# Reading a nanobody interface on PqqD

The surface this binder covers combines a strand, a short loop and neighboring helices, with hydrophobic side chains lying among charged ones. It belongs to PqqD, a peptide chaperone of pyrroloquinoline quinone biosynthesis from Alphaproteobacteria.

Target sequence: MSAPRLSPHARLHYDRRRESWVLLAPERVLVLDDVAYAILRRLDGQHDVARLAAALAEEYDAPASAIAEDVREVLEDLRRKGLVQP

Starting nanobody (VHH): EVQLVESGGGLVEAGGSLRLSCVASGLTSSIYGMAWFRQVPGQEREFVSHINLDDGSTYYADSVKGRFTISRDNAKNAMYLQMNELKPDDTAVYYCAANVVEPVLRRRESAYDFWGQGTQVTVSS

Predicted complex (target, then binder):
């Protein structure tokens, strides 16, 4: 179980026109809601998926299983796009 | 501005099938993806399925995988949800939704910019 990290080619940016955070990457822009932002800001190579999901579940006072599902969806999609390592 | 109109809801016995339609009008060239959500009174809207209009990629909630199929007809600016093996738990108002920019979390309501008025699906036991 490796700790995921955002690709150095992707960065978080607050877009004032949209009034939301976005993930900027080569050839794409992805919009983030509050939960997506909370996930992505923690992809720093120091938190495995289980720790990340547990921390977020406590922060949002939400079921850990629901948060873990969101985390898995984000990581699978971003990994496919080359935006998360490993 | 985009307008979304759902149709195809109704009453069906458990084990039956329905096909929902959503027709988009207005500035439809701005749409990145379309989705179905459903809602039982007193609960938040629940994600059902999403389709990316650029590459046709599809996504499903676990509760409907294998039973529901999302599809599109670009010529008609239409999206469909084929619902098979319906269960009483599928009873809800089904909403069509659309977004203009690819979201990181497509199962959340906040990922969508436009919503239809809803169509009722009732599955009798």

Numbering runs sequentially along each chain and follows no antibody scheme. All structures and binding changes here come from computation, not laboratory measurement. Each variant is made from, and compared with, the incumbent, meaning the best design so far.

## 1. Position 57

Problem: Does alanine in place of the binder's Ser57 leave the target bound more firmly than the starting design does?

Solution: No, about as firmly, by prediction. Neither side chain at this CDR2 position keeps a steady contact with the target, so the hydroxyl seems to have little to do here. The incumbent stays.

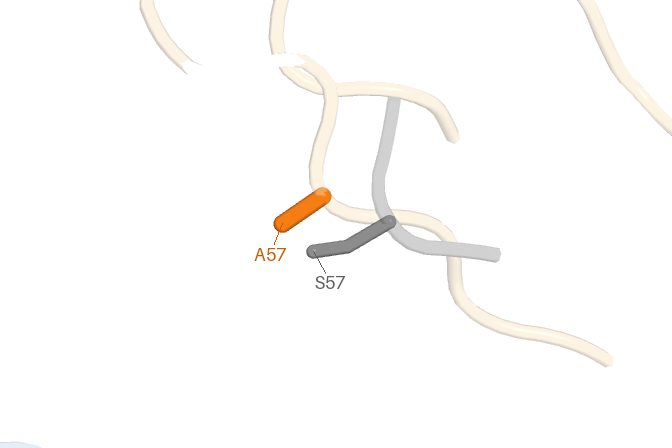
Alanine in place of Ser57, with the old side chain gray, the new one orange, and no target residue (blue in these close-ups) near enough to draw. Dashes in these pictures mark polar contacts in a single prediction; the discussion ignores those that don't recur across predictions.

## 2. Positions 105 and 110

Problem: Put tyrosine in place of Leu105 and glycine in place of Ser110, both in CDR3. Is this a stronger binder, a weaker one, or no change?

Solution: Essentially no predicted change. Tyr105 keeps leucine's packing against the target's Val35, Asp70 and Val74, gives up Ala36, and adds a hydrogen bond to Asp70. Gly110 loses serine's hydrogen bond to the target's Asp33. Gain and loss may cancel, and the pair is not kept.

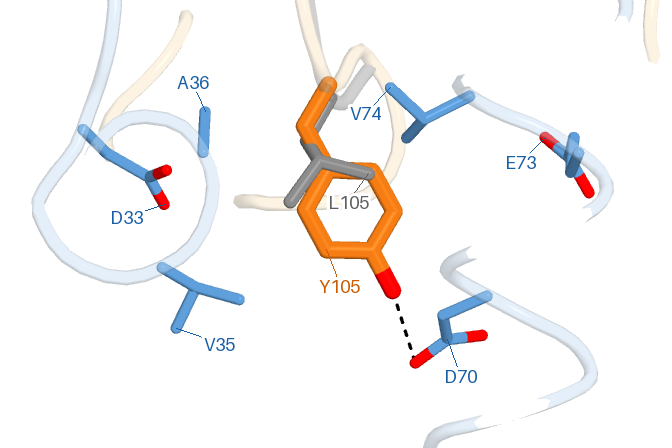
Tyrosine in place of Leu105, near the target's Val35, Asp70 and Val74.

## 3. Positions 102 and 107

Problem: True or false: with tyrosine in place of Glu102 and asparagine in place of Arg107, the binder no longer binds as well as the incumbent.

Solution: True, it is predicted to bind far less well, with no reliable pose. In the incumbent's CDR3, Glu102 forms salt bridges with the target's Arg28 and Lys81, and Arg107 with Glu69 and Glu73. Removing both complementary charges is the likely cause, though their shares cannot be separated.

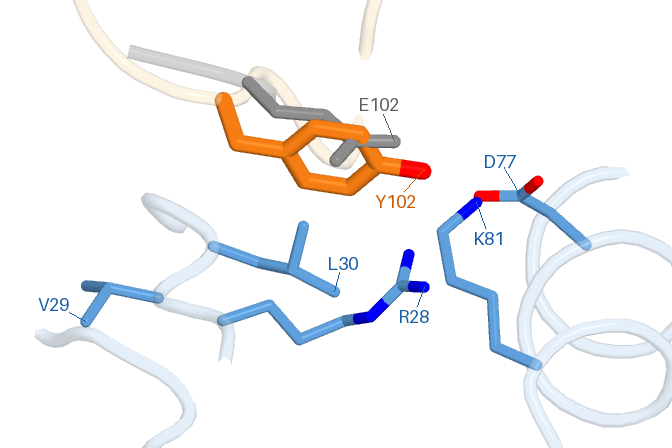
Tyrosine in place of Glu102, laid onto the earlier pose beside the target's Arg28, Leu30 and Lys81.

## 4. Position 105

Problem: How does tyrosine in place of Leu105, on its own, affect binding strength?

Solution: Predicted strength increases, and this variant becomes the incumbent. Tyrosine again packs against the target's Val35 and Val74 and hydrogen-bonds to Asp70, although the binder's Val104 loses touch with Val74. A ring with a polar tip plausibly suits this partly greasy, partly acidic patch. Comparison with variant 2 suggests that Ser110 is worth keeping.

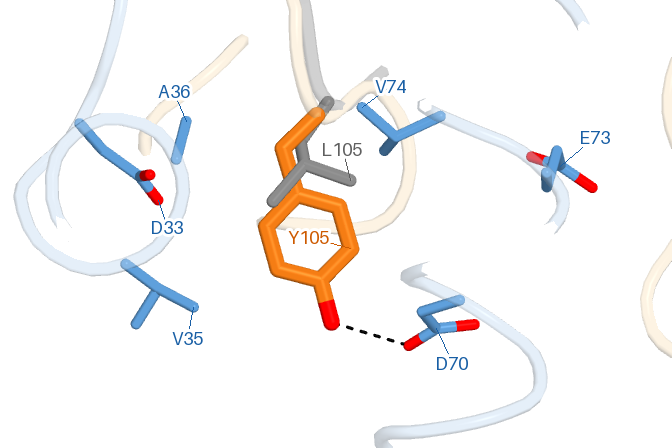
Tyrosine in place of Leu105, among the target's Val35, Ala36, Asp70 and Val74.

## 5. Position 105

Problem: Would glycine in place of Tyr105 hold the target more firmly than the incumbent does?

Solution: No, less firmly in the model, so tyrosine stays. Glycine only grazes the target's Glu73, Val74 and Asp77, and the ring's packing and hydrogen bond disappear. The binder's Arg108 also loses its salt bridge to the target's Asp34. In this version of the loop, small gains elsewhere apparently fail to compensate.

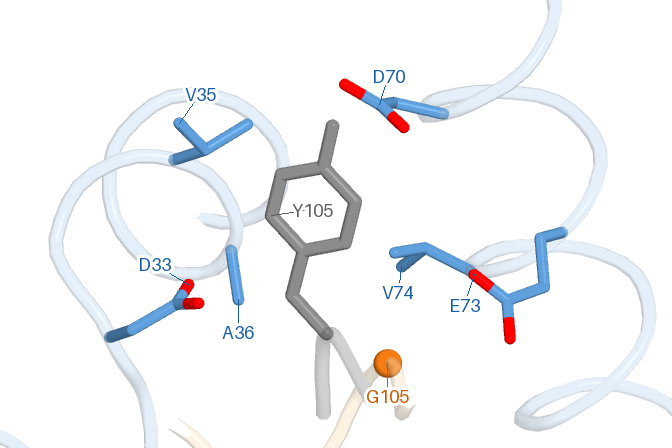
Glycine in place of Tyr105, with the target's Val35, Asp70, Glu73 and Val74.

## 6. Position 59

Problem: Sort lysine in place of the binder's Tyr59 into a bin: stronger, weaker or unchanged.

Solution: Much weaker, by prediction, and no trustworthy pose emerges. This CDR2 tyrosine only brushes the target's Asp77, so its contacts do not explain so large a loss. The substitution is dropped.

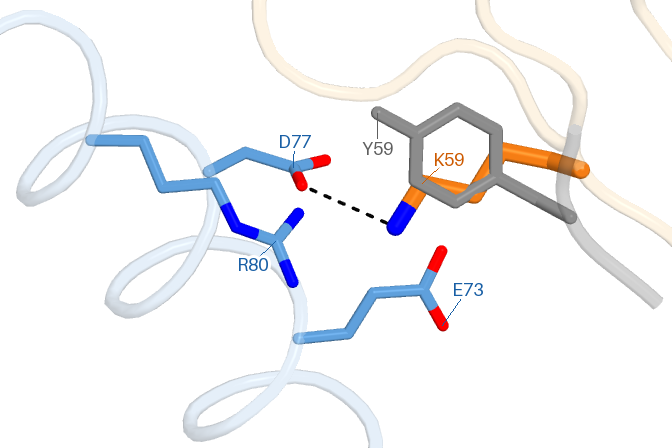
Lysine in place of Tyr59, near the target's Glu73, Asp77 and Arg80.

## 7. Position 105

Problem: True or false: phenylalanine in place of Tyr105 leaves the binder short of the incumbent.

Solution: True, computed binding is weaker. Phenylalanine keeps the packing and even reaches the target's Ala36 and Ile39, but it cannot hydrogen-bond to Asp70. The binder's Arg106 also loses a salt bridge to the target's Glu73. Since the two rings differ only by a hydroxyl, that group probably contributes to tyrosine's advantage.

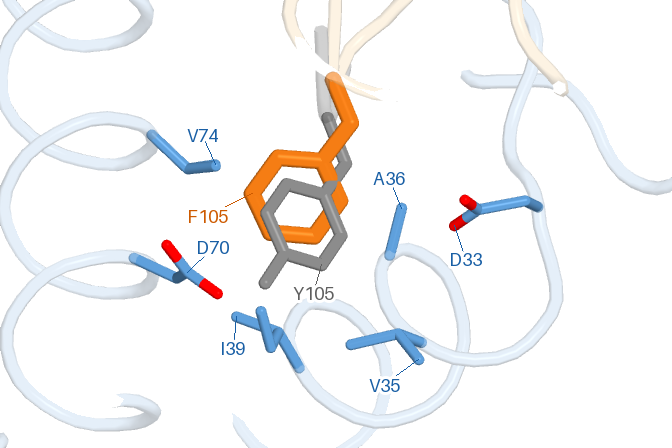
Phenylalanine in place of Tyr105, beside the target's Val35, Ile39, Asp70 and Val74.

## 8. Position 104

Problem: Identify the impact of arginine in place of the binder's Val104.

Solution: Predicted binding strength falls sharply, and the complex cannot be placed with confidence. This CDR3 valine nestles among the target's Leu30, Leu32, Ala36 and Leu40, with a backbone hydrogen bond to Val31. A long, charged side chain probably finds neither room nor a partner in that hydrophobic pocket. Valine stays.

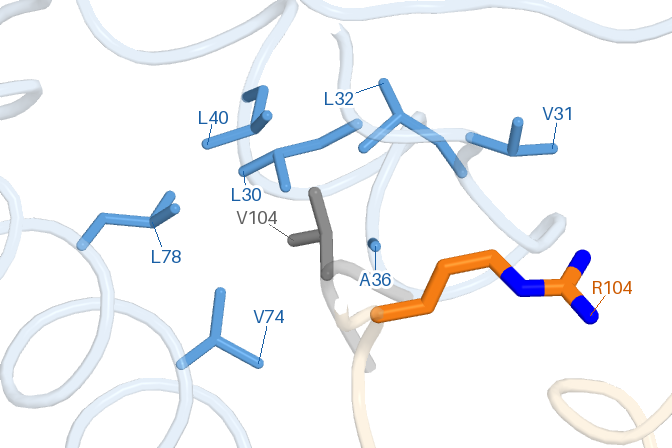
Arginine in place of Val104, amid the target's Leu30, Leu32, Ala36 and Leu40.

## 9. Position 59

Problem: Is the target held more firmly with arginine in place of the binder's Tyr59?

Solution: No, far less firmly, the model predicts, and the pose is uncertain. Tyrosine's faint touch on the target's Asp77 again explains little. With both lysine and arginine set aside, positive charge may be unwelcome here, perhaps because the target's Arg80 is nearby.

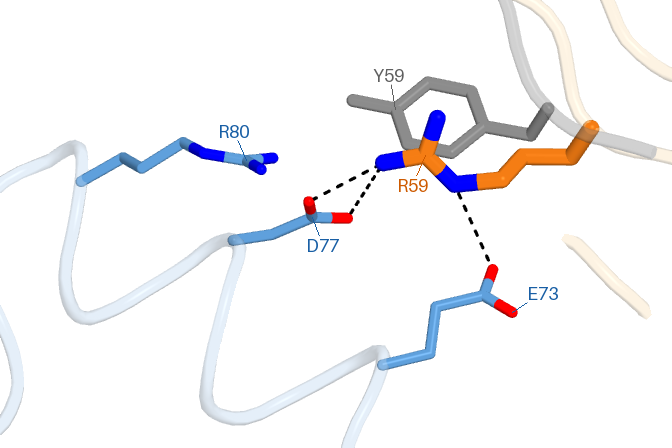
Arginine in place of Tyr59, with the target's Glu73, Asp77 and Arg80.

## 10. Position 108

Problem: Does tyrosine in place of the binder's Arg108 count as stronger, weaker or no change?

Solution: Far weaker in prediction, with no dependable pose. This CDR3 arginine packs against the target's Val35 and forms salt bridges with Asp33 and Asp34. A neutral ring cannot match the charge of those adjacent carboxylates, which likely accounts for the loss. Arginine stays.

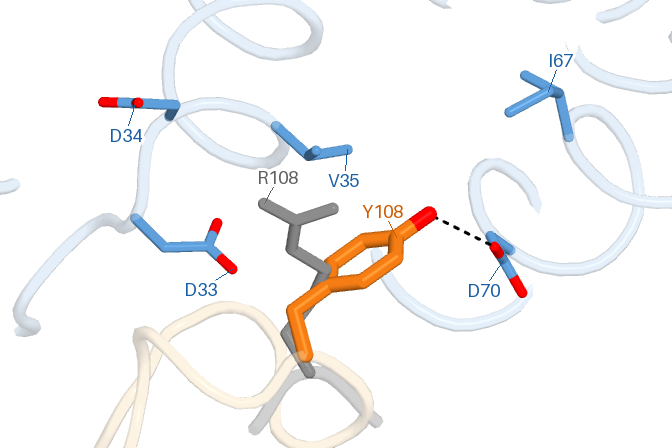
Tyrosine in place of Arg108, near the target's Asp33, Asp34 and Val35.

## 11. Position 103

Problem: True or false: arginine in place of the binder's Pro103 makes it bind less well than the incumbent.

Solution: False, it is predicted to bind far better and becomes the incumbent. Proline hardly meets the target's Leu30 and Val31, and arginine merely packs against Val31. More happens in CDR2, where Asp55 gains a salt bridge and Ser57 a hydrogen bond to the target's Arg80, while Tyr59 packs against Glu73. Some contacts go, including the backbone bond from the binder's Val104 to Val31. Removing proline's constraint may let CDR3 settle so that CDR2 can engage.

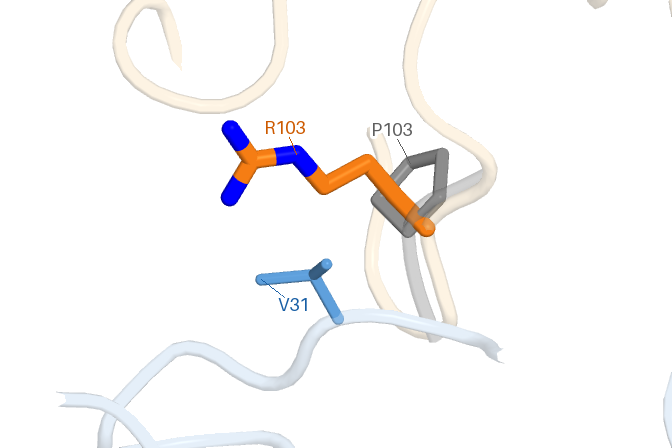
Arginine in place of Pro103, beside the target's Val31.

## 12. Position 59

Problem: What does proline in place of the binder's Tyr59 do to binding strength?

Solution: Computed strength drops steeply, so tyrosine stays. It now packs against the target's Glu73 and hydrogen-bonds to Arg80, whereas proline scarcely reaches Glu73. This incumbent seems to depend on those contacts, though proline may also disturb the local backbone.

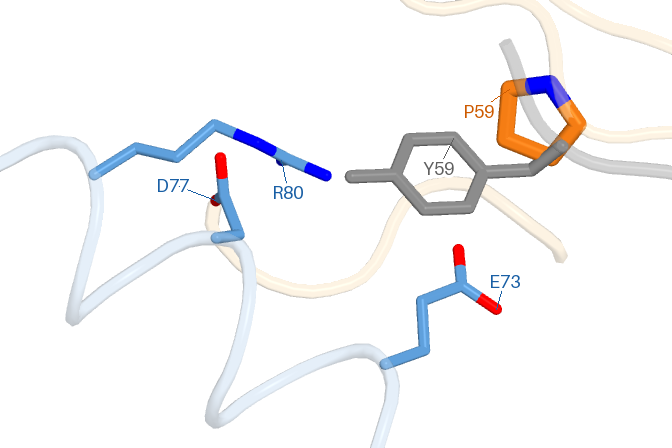
Proline in place of Tyr59, facing the target's Glu73, Asp77 and Arg80.

## 13. Position 105

Problem: Does isoleucine in place of Tyr105 give a firmer hold than the incumbent has?

Solution: No, the predicted hold is much weaker. Isoleucine packs against the target's Val35, Ala36 and Val74 but loses Asp33 and Asp70, including the hydrogen bond. The binder's Asp55 and Ser57 also lose their bonds to the target's Arg80. As with phenylalanine, hydrophobic packing alone appears a poor exchange for tyrosine.

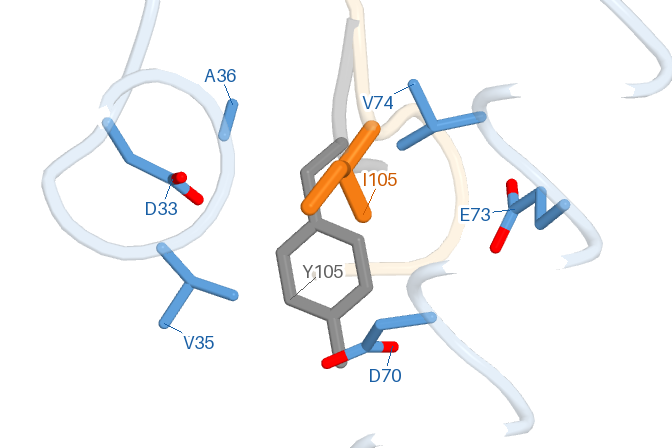
Isoleucine in place of Tyr105, near the target's Val35, Ala36, Asp70 and Val74.

## 14. Positions 55 and 102

Problem: Classify glutamate in place of Asp55, together with methionine in place of Glu102, as stronger, weaker or unchanged.

Solution: Much weaker, by prediction, and the pose shifts. The binder's Glu55 pairs with the target's Lys81, where aspartate paired with Arg80. Met102 packs against the target's Leu32 and Leu78 but lacks glutamate's salt bridge to Arg28, and the binder's Val104 leaves Leu30 and Leu32. The displacement may be the real cost, but neither substitution can be blamed alone.

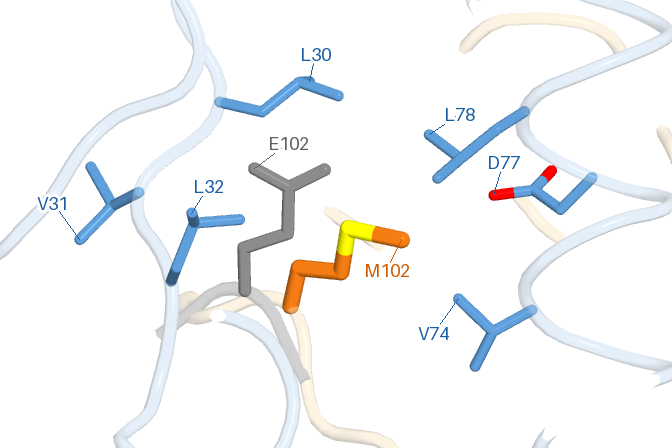
Methionine in place of Glu102, with the old binder laid onto the new pose by the target's Leu30, Leu32 and Leu78.

## 15. Positions 105 and 106

Problem: True or false: with glycine in place of Tyr105 and histidine in place of Arg106, the binder falls behind the incumbent.

Solution: False, predicted binding improves, and both substitutions are kept. Gly105 makes only glancing contact. Arg106 paired with the target's Asp77 but sat near the like-charged Lys81; histidine instead packs against Glu73 and hydrogen-bonds to it through both backbone and side chain. The binder's Tyr59 gains packing against the target's Glu76 and Asp77, and Ser57 against Arg80. Glycine was costly in variant 5, so its value seems to depend on its surroundings, which now include Arg103 and His106.

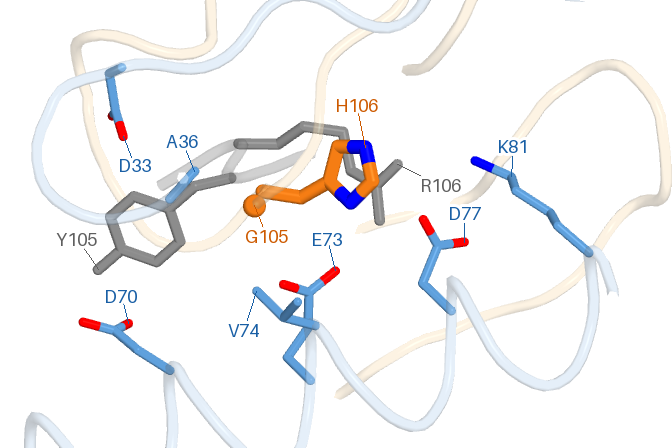
Glycine in place of Tyr105 and histidine in place of Arg106, near the target's Asp70, Glu73, Asp77 and Lys81.

## 16. Positions 57 and 59

Problem: Identify the effect of alanine in place of Ser57 combined with proline in place of Tyr59.

Solution: Predicted strength is about unchanged, and the incumbent stays. Ala57 still packs against the target's Arg80 and Pro59 against Glu73, but these positions lose their hydrogen bonds to Arg80 and Asp77. The contacts do not explain why proline is tolerated here and not in variant 12; either the remodelled CDR3 or the accompanying alanine could matter.

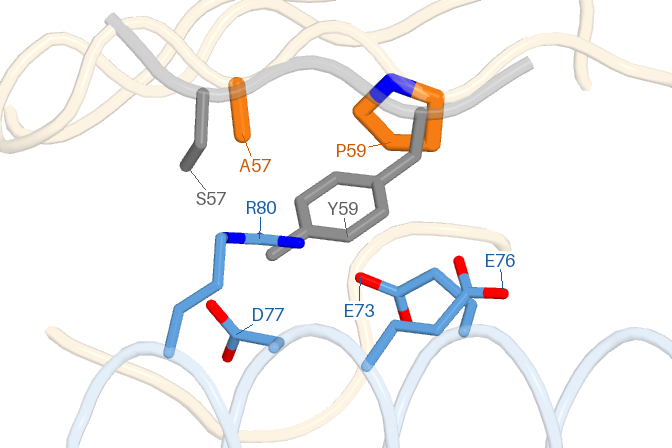
Proline in place of Tyr59 and alanine in place of Ser57, by the target's Glu73, Glu76, Asp77 and Arg80.

## What this target wants

The best design is variant 15, with arginine in place of Pro103, glycine in place of Leu105 and histidine in place of Arg106. It is predicted to bind far better than the start, with a confidently modelled interface.

Final sequence: EVQLVESGGGLVEAGGSLRLSCVASGLTSSIYGMAWFRQVPGQEREFVSHINLDDGSTYYADSVKGRFTISRDNAKNAMYLQMNELKPDDTAVYYCAANVVERVGHRRESAYDFWGQGTQVTVSS

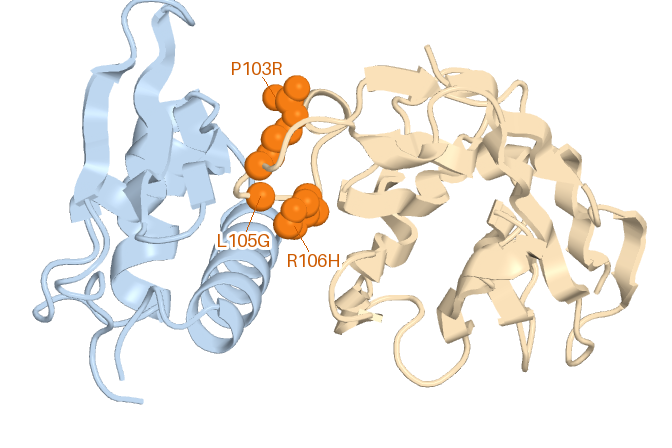
The whole final complex, with the target pale blue, the binder pale orange, and side chains that differ from the start as orange spheres.

The predictions favor a compact hydrophobic residue at binder position 104, filling the pocket lined by the target's Leu30, Leu32, Leu40 and Leu78. Around it they favor complementary charges: Glu102 facing the target's Arg28 and Lys81, Arg107 facing Glu69 and Asp70, and Arg108 facing Asp33 and Asp70. The evidence for Glu102 and Arg107 comes only from paired substitutions. Ser110 adds a hydrogen bond to the target's Asp33.

Arginine is preferred to proline at binder position 103, probably for indirect reasons. Position 105 does best with tyrosine beside Arg106, or with glycine in the final loop beside His106. In CDR2, tyrosine is the safest choice at 59, lying against the target's Glu73 and Asp77.

The predictions discourage arginine in the pocket, positive charge at 59, loss of charge at 108, and a purely hydrophobic replacement for Tyr105. They also favor retesting a substitution whenever its neighbors change.